The binder, an antibody Fv, covered a largely helical face of an ABM domain-containing protein from Burkholderiales. A nonpolar stretch formed the core of this surface, bordered by a glutamine, a pair of arginines and a few strand residues.

Target: MRVRSLLSLRVHPGQREAAAQAFARRRVLEECAEAIPGFLGGELMLSQDDPDLMYVSALWDGEASYRQWLASPVRAAQGPHLAIFLAQAPSSTLLEMAHSCNAPP

Starting Fv: VH: QVQLQQPGAELVKPGTSMKLSCKASGYTATIDFDHWVKQRPGQGLEWIGMINVDDGFVKYNENFKSKATLTVDKSSSTAYMQFSSLTSEDSAVYYCVRQVLSDDDDDGGTFYWGQGTTLTVSS VL: DIVLTQSPASLAVSLGQRATISCRASESLDTYWGTYLHWYQQKPGQPPKLLIFRVSKLESGIPVRFSGSGSRTDFTLTINPVEADDVATYYCHQSQSGPWTFGSGTKLEIK

Co-folded model of the target and the binder:
């Protein structure tokens, strides 16, 4: 059963653009896709309401694939490249897909 | 490897303004932050603040916000900490610390410490 | 601010024996990417020298007789066996969030 992870990243005021560039330059999502077969896709998203907040959303083919990512040394190596921009420790949650709807083509 | 060069000692009078320097060599990283740390004799280590070497963003420890100003001169690869008005409480060793992250680095980054500047504020 | 409480403040150990230094954090240091707790050695007149980073990773050039362990709020630096060159003050350091904070130090002596 598919699950979605949501990682909340609060950056230092004024550093969100630098953090987003560091995220992209480090290829965080691309490295995840290369390392974990059950990774289905993800996005880095910037909050429209809070200029110091951004999120990482990722879709997984199951909870086991997400746990494989959490245990991955690839993920651990990425941490310092992002954490330096953070005002506080990141928070994460794993979500079960209860309902979805796509707009009609 | 990054090496940080700081003056060994500075002797100054109370009430003066002073700028401590930290010159980096061997710099090749894409993301660097310079940190400043205070250590009074026989005492622990206090973080003063940090500066993003690339864009000049600064974050201060609240306790040092009115005392210190962090700047960087990219053309000379030199970071500075300027004191607003020196007192005897400012006598300490001051370290600059470079936190280095490169785009391809699997080490997760590291910290390079300068040798420290011993600042003595004496009447 | 995250407070790091080191114990003991001083420690006397015979050559060849095991030294154990504790660092306790006022809140969990575990994060999504890891735990940013580091250990330093400092000798008089010198800057702190990084020994262990991110709890248990040995810095390049540091002997394997230095090791680190722990999680959440409780961390340990172990020196085994202790050698004469290990006479120094040891500090823990968290870099998870600003401000950075350091333990108050543990002075290691040979008895």
């Amino acid at each position: 059963m598919r699950v979605r992870s949501l990682l909340s990243l609060r950056v230092h005021p004024g550093q969100r653009e630098a953090a987003a560039q560091a995220f992209a330059r480090r290829r965080v999502l691309e490295e995840c896709a290369e390392a974990i077969p059950g990774f289905l896709g993800g996005e880095l998203m910037l909050s429209q309401d809070d200029p110091d907040l951004m999120y990482v959303s990722a879709l997984w083919d199951g909870e086991a694939s997400y746990r494989q990512w959490l245990a991955s040394p690839v993920r651990a190596a990425q941490g310092p490249h992002l954490a330096i921009f953070l005002a506080q420790a990141p928070s994460s949650t794993l979500l079960e897909m209860a309902h979805s709807c796509n707009a009609p083509p | 490897q990054v090496q940080l060069q700081q003056p060994g000692a500075e002797l100054v009078k109370p009430g003066t303004s002073m700028k401590l320097s930290c010159k980096a060599s061997g710099y090749t990283a894409t993301i660097d932050f310079d940190h400043w740390v205070k250590q009074r004799p026989g005492q622990g280590l206090e973080w003063i603040g940090m500066i993003n070497v690339d864009d000049g963003f600064v974050k201060y420890n609240e306790n040092f916000k009115s005392k210190a100003t962090l700047t960087v001169d990219k053309s000379s690869s030199t970071a500075y900490m300027q004191f607003s008005s020196l007192t005897s409480e400012d006598s300490a060793v001051y370290y600059c610390v470079r936190q280095v992250l490169s785009d391809d680095d699997d080490d997760g980054g590291t910290f390079y410490w300068g040798q420290g500047t011993t600042l003595t504020v004496s009447s | 601010d995250i407070v790091l409480t080191q114990s003991p403040a001083s420690l006397a150990v015979s050559l060849g024996q095991r030294a154990t230094i504790s660092c306790r954090a006022s809140e969990s240091l575990d994060t999504y990417w890891g735990t940013y707790l580091h250990w330093y050695q400092q000798k008089p007149g010198q800057p702190p020298k990084l020994l262990i980073f991110r709890v248990s990773k040995l810095e390049s050039g540091i002997p394997v007789r230095f090791s680190g362990s722990g999680s959440r709020t409780d961390f340990t630096l172990t020196i085994n066996p202790v050698e004469a060159d290990d006479v120094a003050t040891y500090y823990c350091h968290q870099s998870q969030s600003g401000p950075w904070t350091f333990g108050s130090g543990t002075k290691l002596e040979i008895k």

Binder residues carry H: or L: for the heavy or light chain, target residues have no prefix, and numbering runs sequentially along each chain. The structures were modeled, and every verdict on binding was a prediction from those models rather than a measurement.

At the start, CDR-H1 lay against I84 and F85, CDR-H2 met H12 and Q15, and CDR-H3 offered aspartates to R25 and R26. The aromatics of CDR-L1 reached from P80 across to L7 and L9. Each candidate was made from the best design so far, the template.

## Candidate 1: H:S102R and L:Y36F

H:S102, which made a backbone hydrogen bond to H81, became arginine, and L:Y36, which rested on P80, became phenylalanine. The pair was predicted to boost binding and entered the template. The arginine kept the backbone bond, while L:F36 touched A83 as well as P80. Shedding the hydroxyl may have suited this nonpolar spot, though neither change was tested alone.

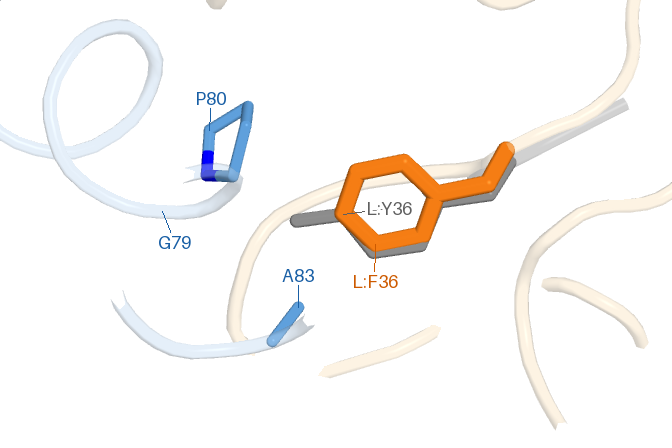
L:Y36F, with the old side chain in gray, the new in orange, and target residues G79, P80 and A83 in blue. Here and below, any dashes link polar atoms that lie close in one sampled model; the text goes by what most predictions agree on, which may be fewer bonds.

## Candidate 2: H:K59P and H:D103S

Proline replaced H:K59, which lay against H12, and serine replaced H:D103, which lay against R25. This candidate was predicted to bind far worse, and it could not be placed reliably on the target. Backbone strain from proline or the loss of a negative charge near the arginines could have been responsible.

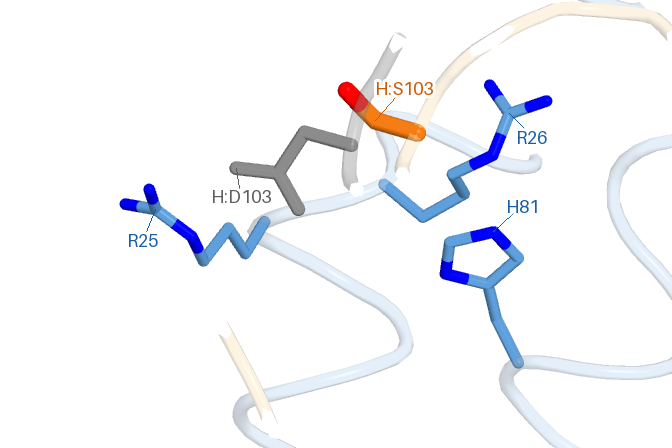
H:D103S overlaid on the template's pose, near R25, R26 and H81.

## Candidate 3: L:F36Y and L:S97T

L:F36, in contact with P80 and A83, reverted to tyrosine, while L:S97, without a lasting contact, became threonine. Together they were predicted to diminish binding. The tyrosine lost A83, and L:R54 lost its contact with P80. This supported a preference for phenylalanine, although the threonine may have contributed.

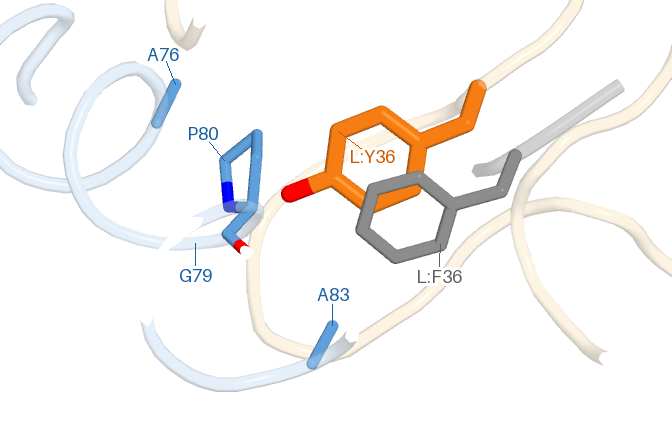
L:F36Y beside A76, G79, P80 and A83.

## Candidate 4: H:V100A

H:V100A trimmed a CDR-H3 residue that had no consistent contact with the target. Predicted to bind better, this candidate became the template. The alanine made no contact either, but H:I31 gained packing against H81 and I84. The benefit was probably indirect, with the smaller side chain letting neighboring loops settle closer.

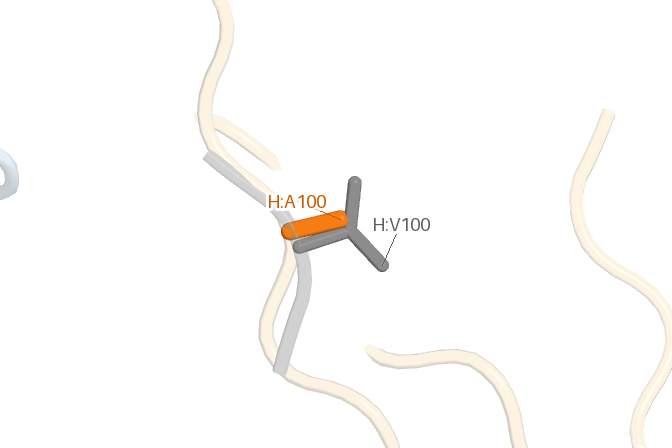
H:V100A, with no target residue near enough to be drawn.

## Candidate 5: H:N52L and L:R54V

Leucine replaced H:N52, a hydrogen-bond partner of Q15, and valine replaced L:R54, which bonded to the A76 backbone and touched P80. The changes were predicted to diminish binding sharply. No trustworthy model of the complex emerged. Neither new side chain could form hydrogen bonds, so two polar anchors were probably lost at once.

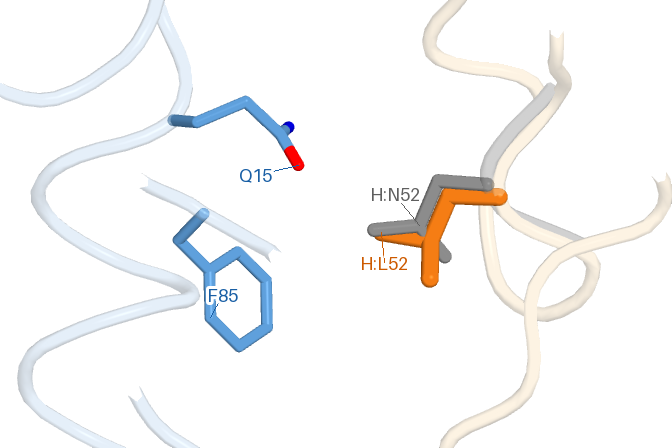
H:N52L superimposed on the template's pose, with Q15 and F85.

## Candidate 6: H:D103P

H:D103P altered a residue that, in this template, packed and formed a salt bridge with R25 and made a backbone hydrogen bond to R26. The result was predicted to bind worse. Proline kept only the R26 bond, while H:T30 lost R25 and H:I31 lost H81 and I84. The missing charge was a likely cause, perhaps compounded by a stiffer loop.

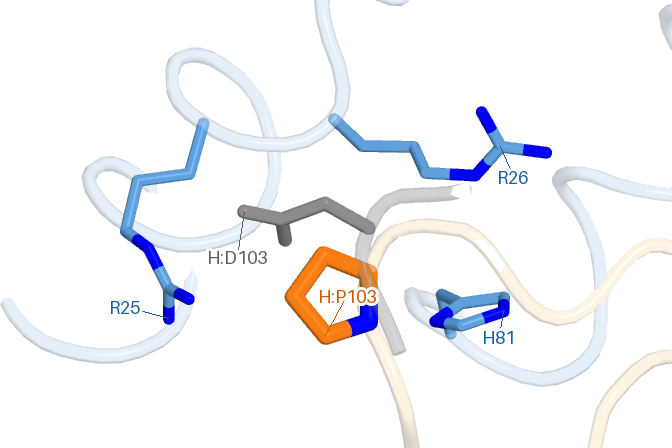
H:D103P with R25, R26 and H81.

## Candidate 7: H:F33R and H:R102H

H:F33, seated against I84 and F85, became arginine, and H:R102, with its backbone bond to H81, became histidine. This combination was predicted to bind much worse. The histidine retained its bond. H:R33 still touched I84 and bonded to Q15 and the I84 backbone, but it gave up F85, while H:I31 lost H81 and H:M50 lost H12. New hydrogen bonds may not have repaid the cost of putting a charge on a hydrophobic patch.

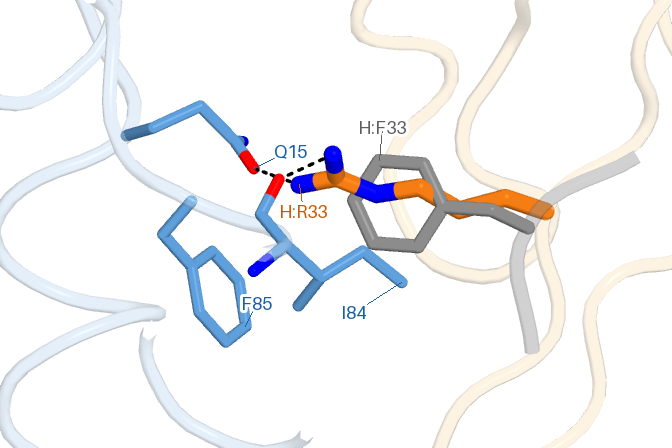
H:F33R next to Q15, I84 and F85.

## Candidate 8: H:D55Y

H:D55Y exchanged another hydrogen-bond partner of Q15 for an aromatic ring. That single change was predicted to diminish binding greatly. The pose was too uncertain for contacts to be read, but tyrosine was plausibly too bulky to take over the short aspartate's role.

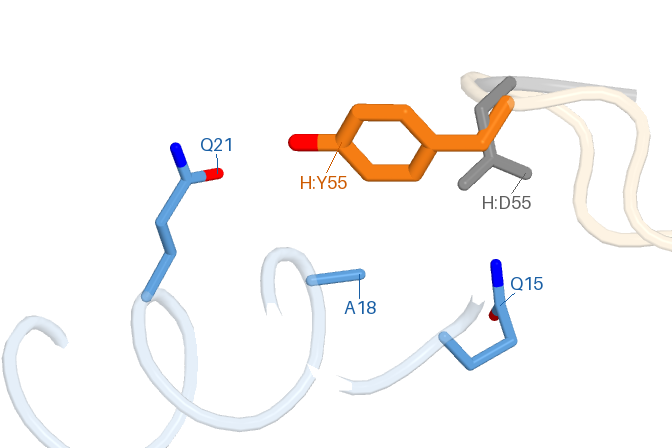
H:D55Y laid over the template's pose, near Q15, A18 and Q21.

## Candidate 9: H:N52V and H:G108S

Valine took the place of H:N52, bonded to Q15, and serine that of H:G108, which only grazed A77 and P80. The candidate was predicted to bind far worse and had no dependable pose. Loss of the Q15 bond was again a suspect, though the serine could also have disturbed CDR-H3.

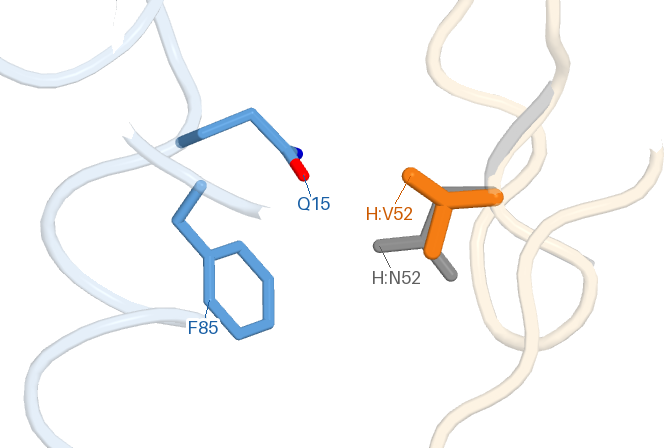
H:N52V overlaid on the template's pose, beside Q15 and F85.

## Candidate 10: H:G108L

H:G108L added a large side chain where glycine had just brushed A77 and P80. It was predicted to diminish binding. The leucine found no stable partner on the target, so contacts explained little. The loop may have needed glycine's flexibility or small size.

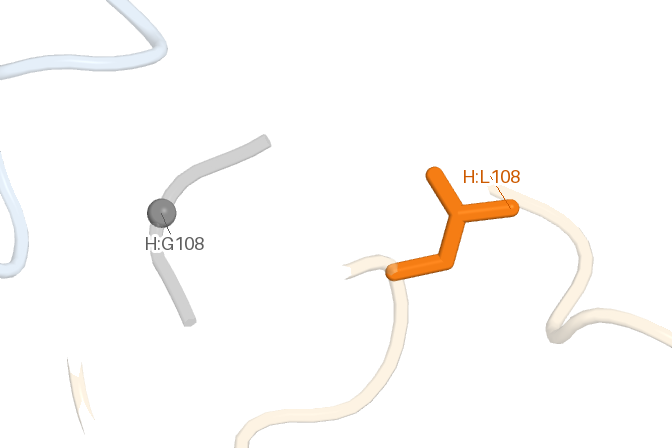
H:G108L, with the template laid onto the new pose and no target residue close enough to draw.

## Candidate 11: L:Y32I

L:Y32I replaced a tyrosine that touched L7, L70, R75, P90 and S92, hydrogen-bonded to W69 and made a backbone bond to R75. The isoleucine version was predicted to bind worse. Only L7, P90 and the backbone bond remained, suggesting that a shorter, branched side chain could not span the site.

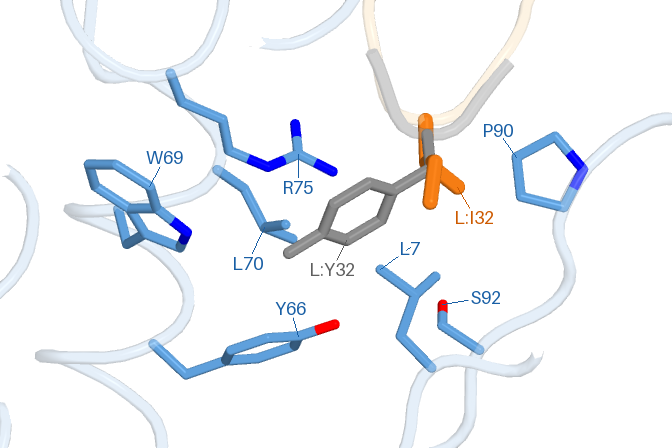
L:Y32I among L7, W69, L70, R75, P90 and S92.

## Candidate 12: H:L101P

H:L101, which lay across P80, H81 and I84, became proline, a change predicted to diminish binding. Proline reached only H81. In addition, H:I31 lost H81 and I84, and H:D103 lost its backbone bond to R26. Reduced hydrophobic coverage and an altered loop shape probably both mattered.

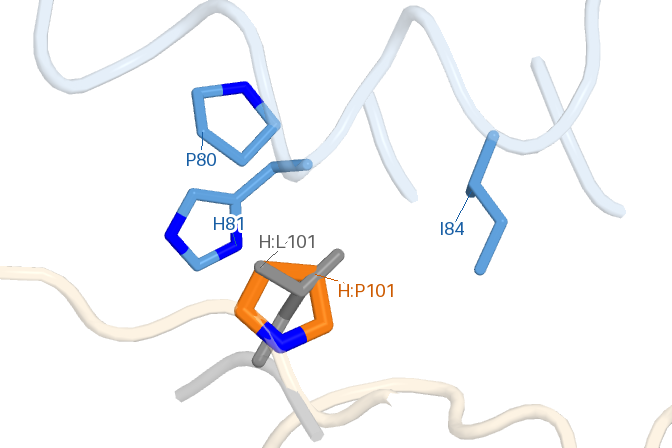
H:L101P facing P80, H81 and I84.

## Candidate 13: L:Y32F and L:R54E

L:Y32F removed the hydroxyl from the tyrosine bonded to W69, and L:R54E reversed the charge of the residue contacting A76 and P80. With both, the Fv was predicted to bind worse. Phenylalanine kept L7, L70, S92 and the R75 backbone bond, but lost the W69 bond and the packing with R75 and P90. The glutamate merely skimmed P80, and H:D105 lost its backbone bond to R26. Either change could have accounted for the decline, since each cost a hydrogen bond.

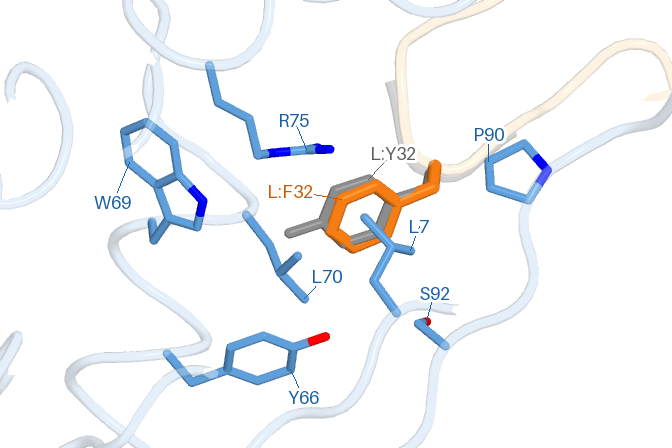
L:Y32F with L7, W69, L70, R75, P90 and S92.

## Candidate 14: H:D55E

H:D55E lengthened the acidic side chain bonded to Q15 by one methylene. The candidate was predicted to bind worse. Glutamate still made the bond, so the contacts did not explain the result. Taken with the tyrosine change, it suggested a position suited to a short side chain.

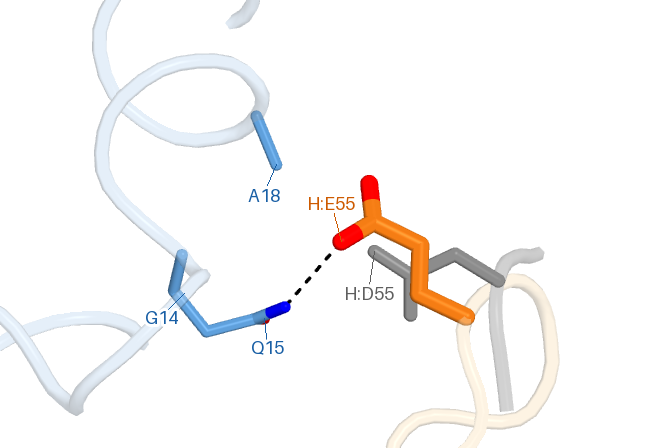
H:D55E near G14, Q15 and A18.

## Candidate 15: H:N52S and L:Y32M

Serine replaced H:N52, bonded to Q15, and methionine replaced L:Y32, which bonded to W69 and packed between L7, L70 and R75. These changes were predicted to diminish binding severely, and the Fv's placement was unresolved. Serine may have been too short to reach Q15, while methionine lacked both ring and hydroxyl.

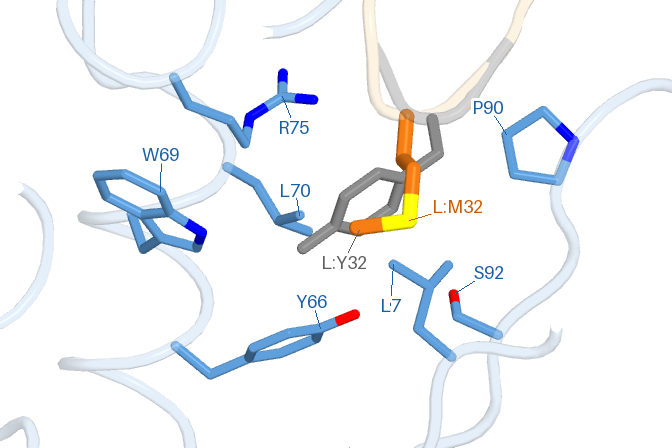
L:Y32M superimposed on the template's pose, among L7, W69, L70, R75, P90 and S92.

## Candidate 16: H:V53L and L:S97F

H:V53L and L:S97F enlarged two residues that had no persistent contact with the target. The pair was predicted to boost binding and was kept. H:L53 remained unengaged, but L:F97 packed against A89. CDR-H3 contacts also shifted: H:D105 gained a backbone bond to H81, and H:D106 gained a salt bridge with R26 and contact with A77. In exchange, H:T30 lost R25, H:L101 lost I84 and H:R102 lost its H81 bond. The added nonpolar contact may have helped, but the effects of the two changes could not be separated.

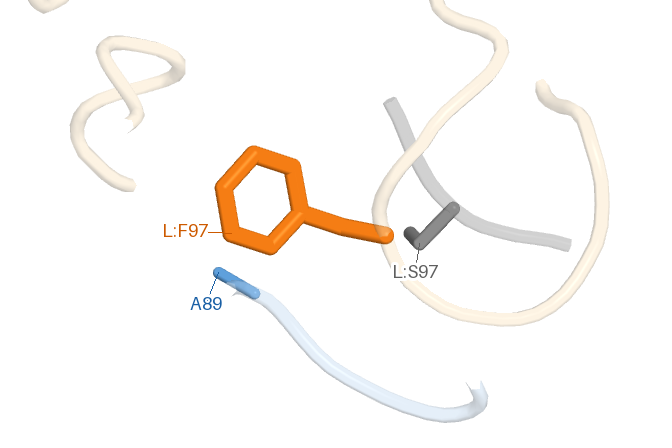
L:S97F beside A89.

## The resulting design and what the target favored

Candidate 16 was the best overall and was predicted to bind far better than the starting Fv. It carried H:V53L, H:V100A, H:S102R, L:Y36F and L:S97F.

Final Fv: VH: QVQLQQPGAELVKPGTSMKLSCKASGYTATIDFDHWVKQRPGQGLEWIGMINLDDGFVKYNENFKSKATLTVDKSSSTAYMQFSSLTSEDSAVYYCVRQALRDDDDDGGTFYWGQGTTLTVSS VL: DIVLTQSPASLAVSLGQRATISCRASESLDTYWGTFLHWYQQKPGQPPKLLIFRVSKLESGIPVRFSGSGSRTDFTLTINPVEADDVATYYCHQSQFGPWTFGSGTKLEIK

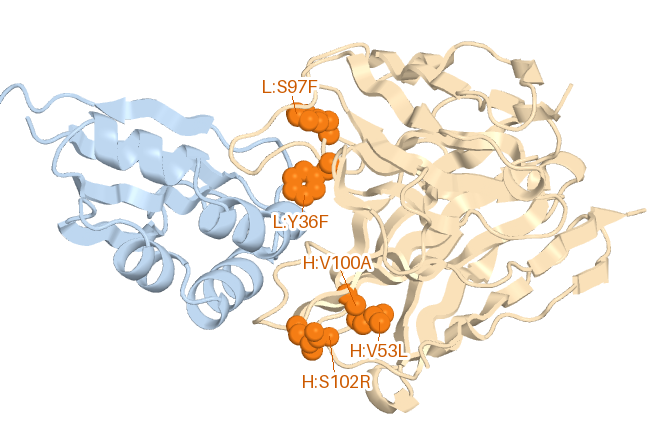
The final complex, with the target in pale blue, the binder in pale orange and the side chains that differ from the start as orange spheres.

The predictions favored hydrophobic coverage from P80 to P90. In the confidently modeled final complex, H:I31 and H:F33 covered I84 and F85, H:L101 met P80 and H81, and L:W33 lay among L9, L82, A83 and L86. L:F36 and L:F97, each introduced with a partner change, extended that coverage, and a small residue at H:100 appeared to help indirectly.

Around this core, the predictions favored closely fitted polar groups: a short aspartate at H:55 and asparagine at H:52 for Q15, acidic CDR-H3 residues for R25 and R26, tyrosine at L:32 for W69 and its neighbors, and arginine at L:54 for the A76 backbone. The case for H:N52 and L:R54 rested on paired changes only. The models argued against proline at H:101 or H:103, extra bulk at H:55 or H:108 and, less certainly, a charge at H:33. Every predicted gain left those polar residues in place.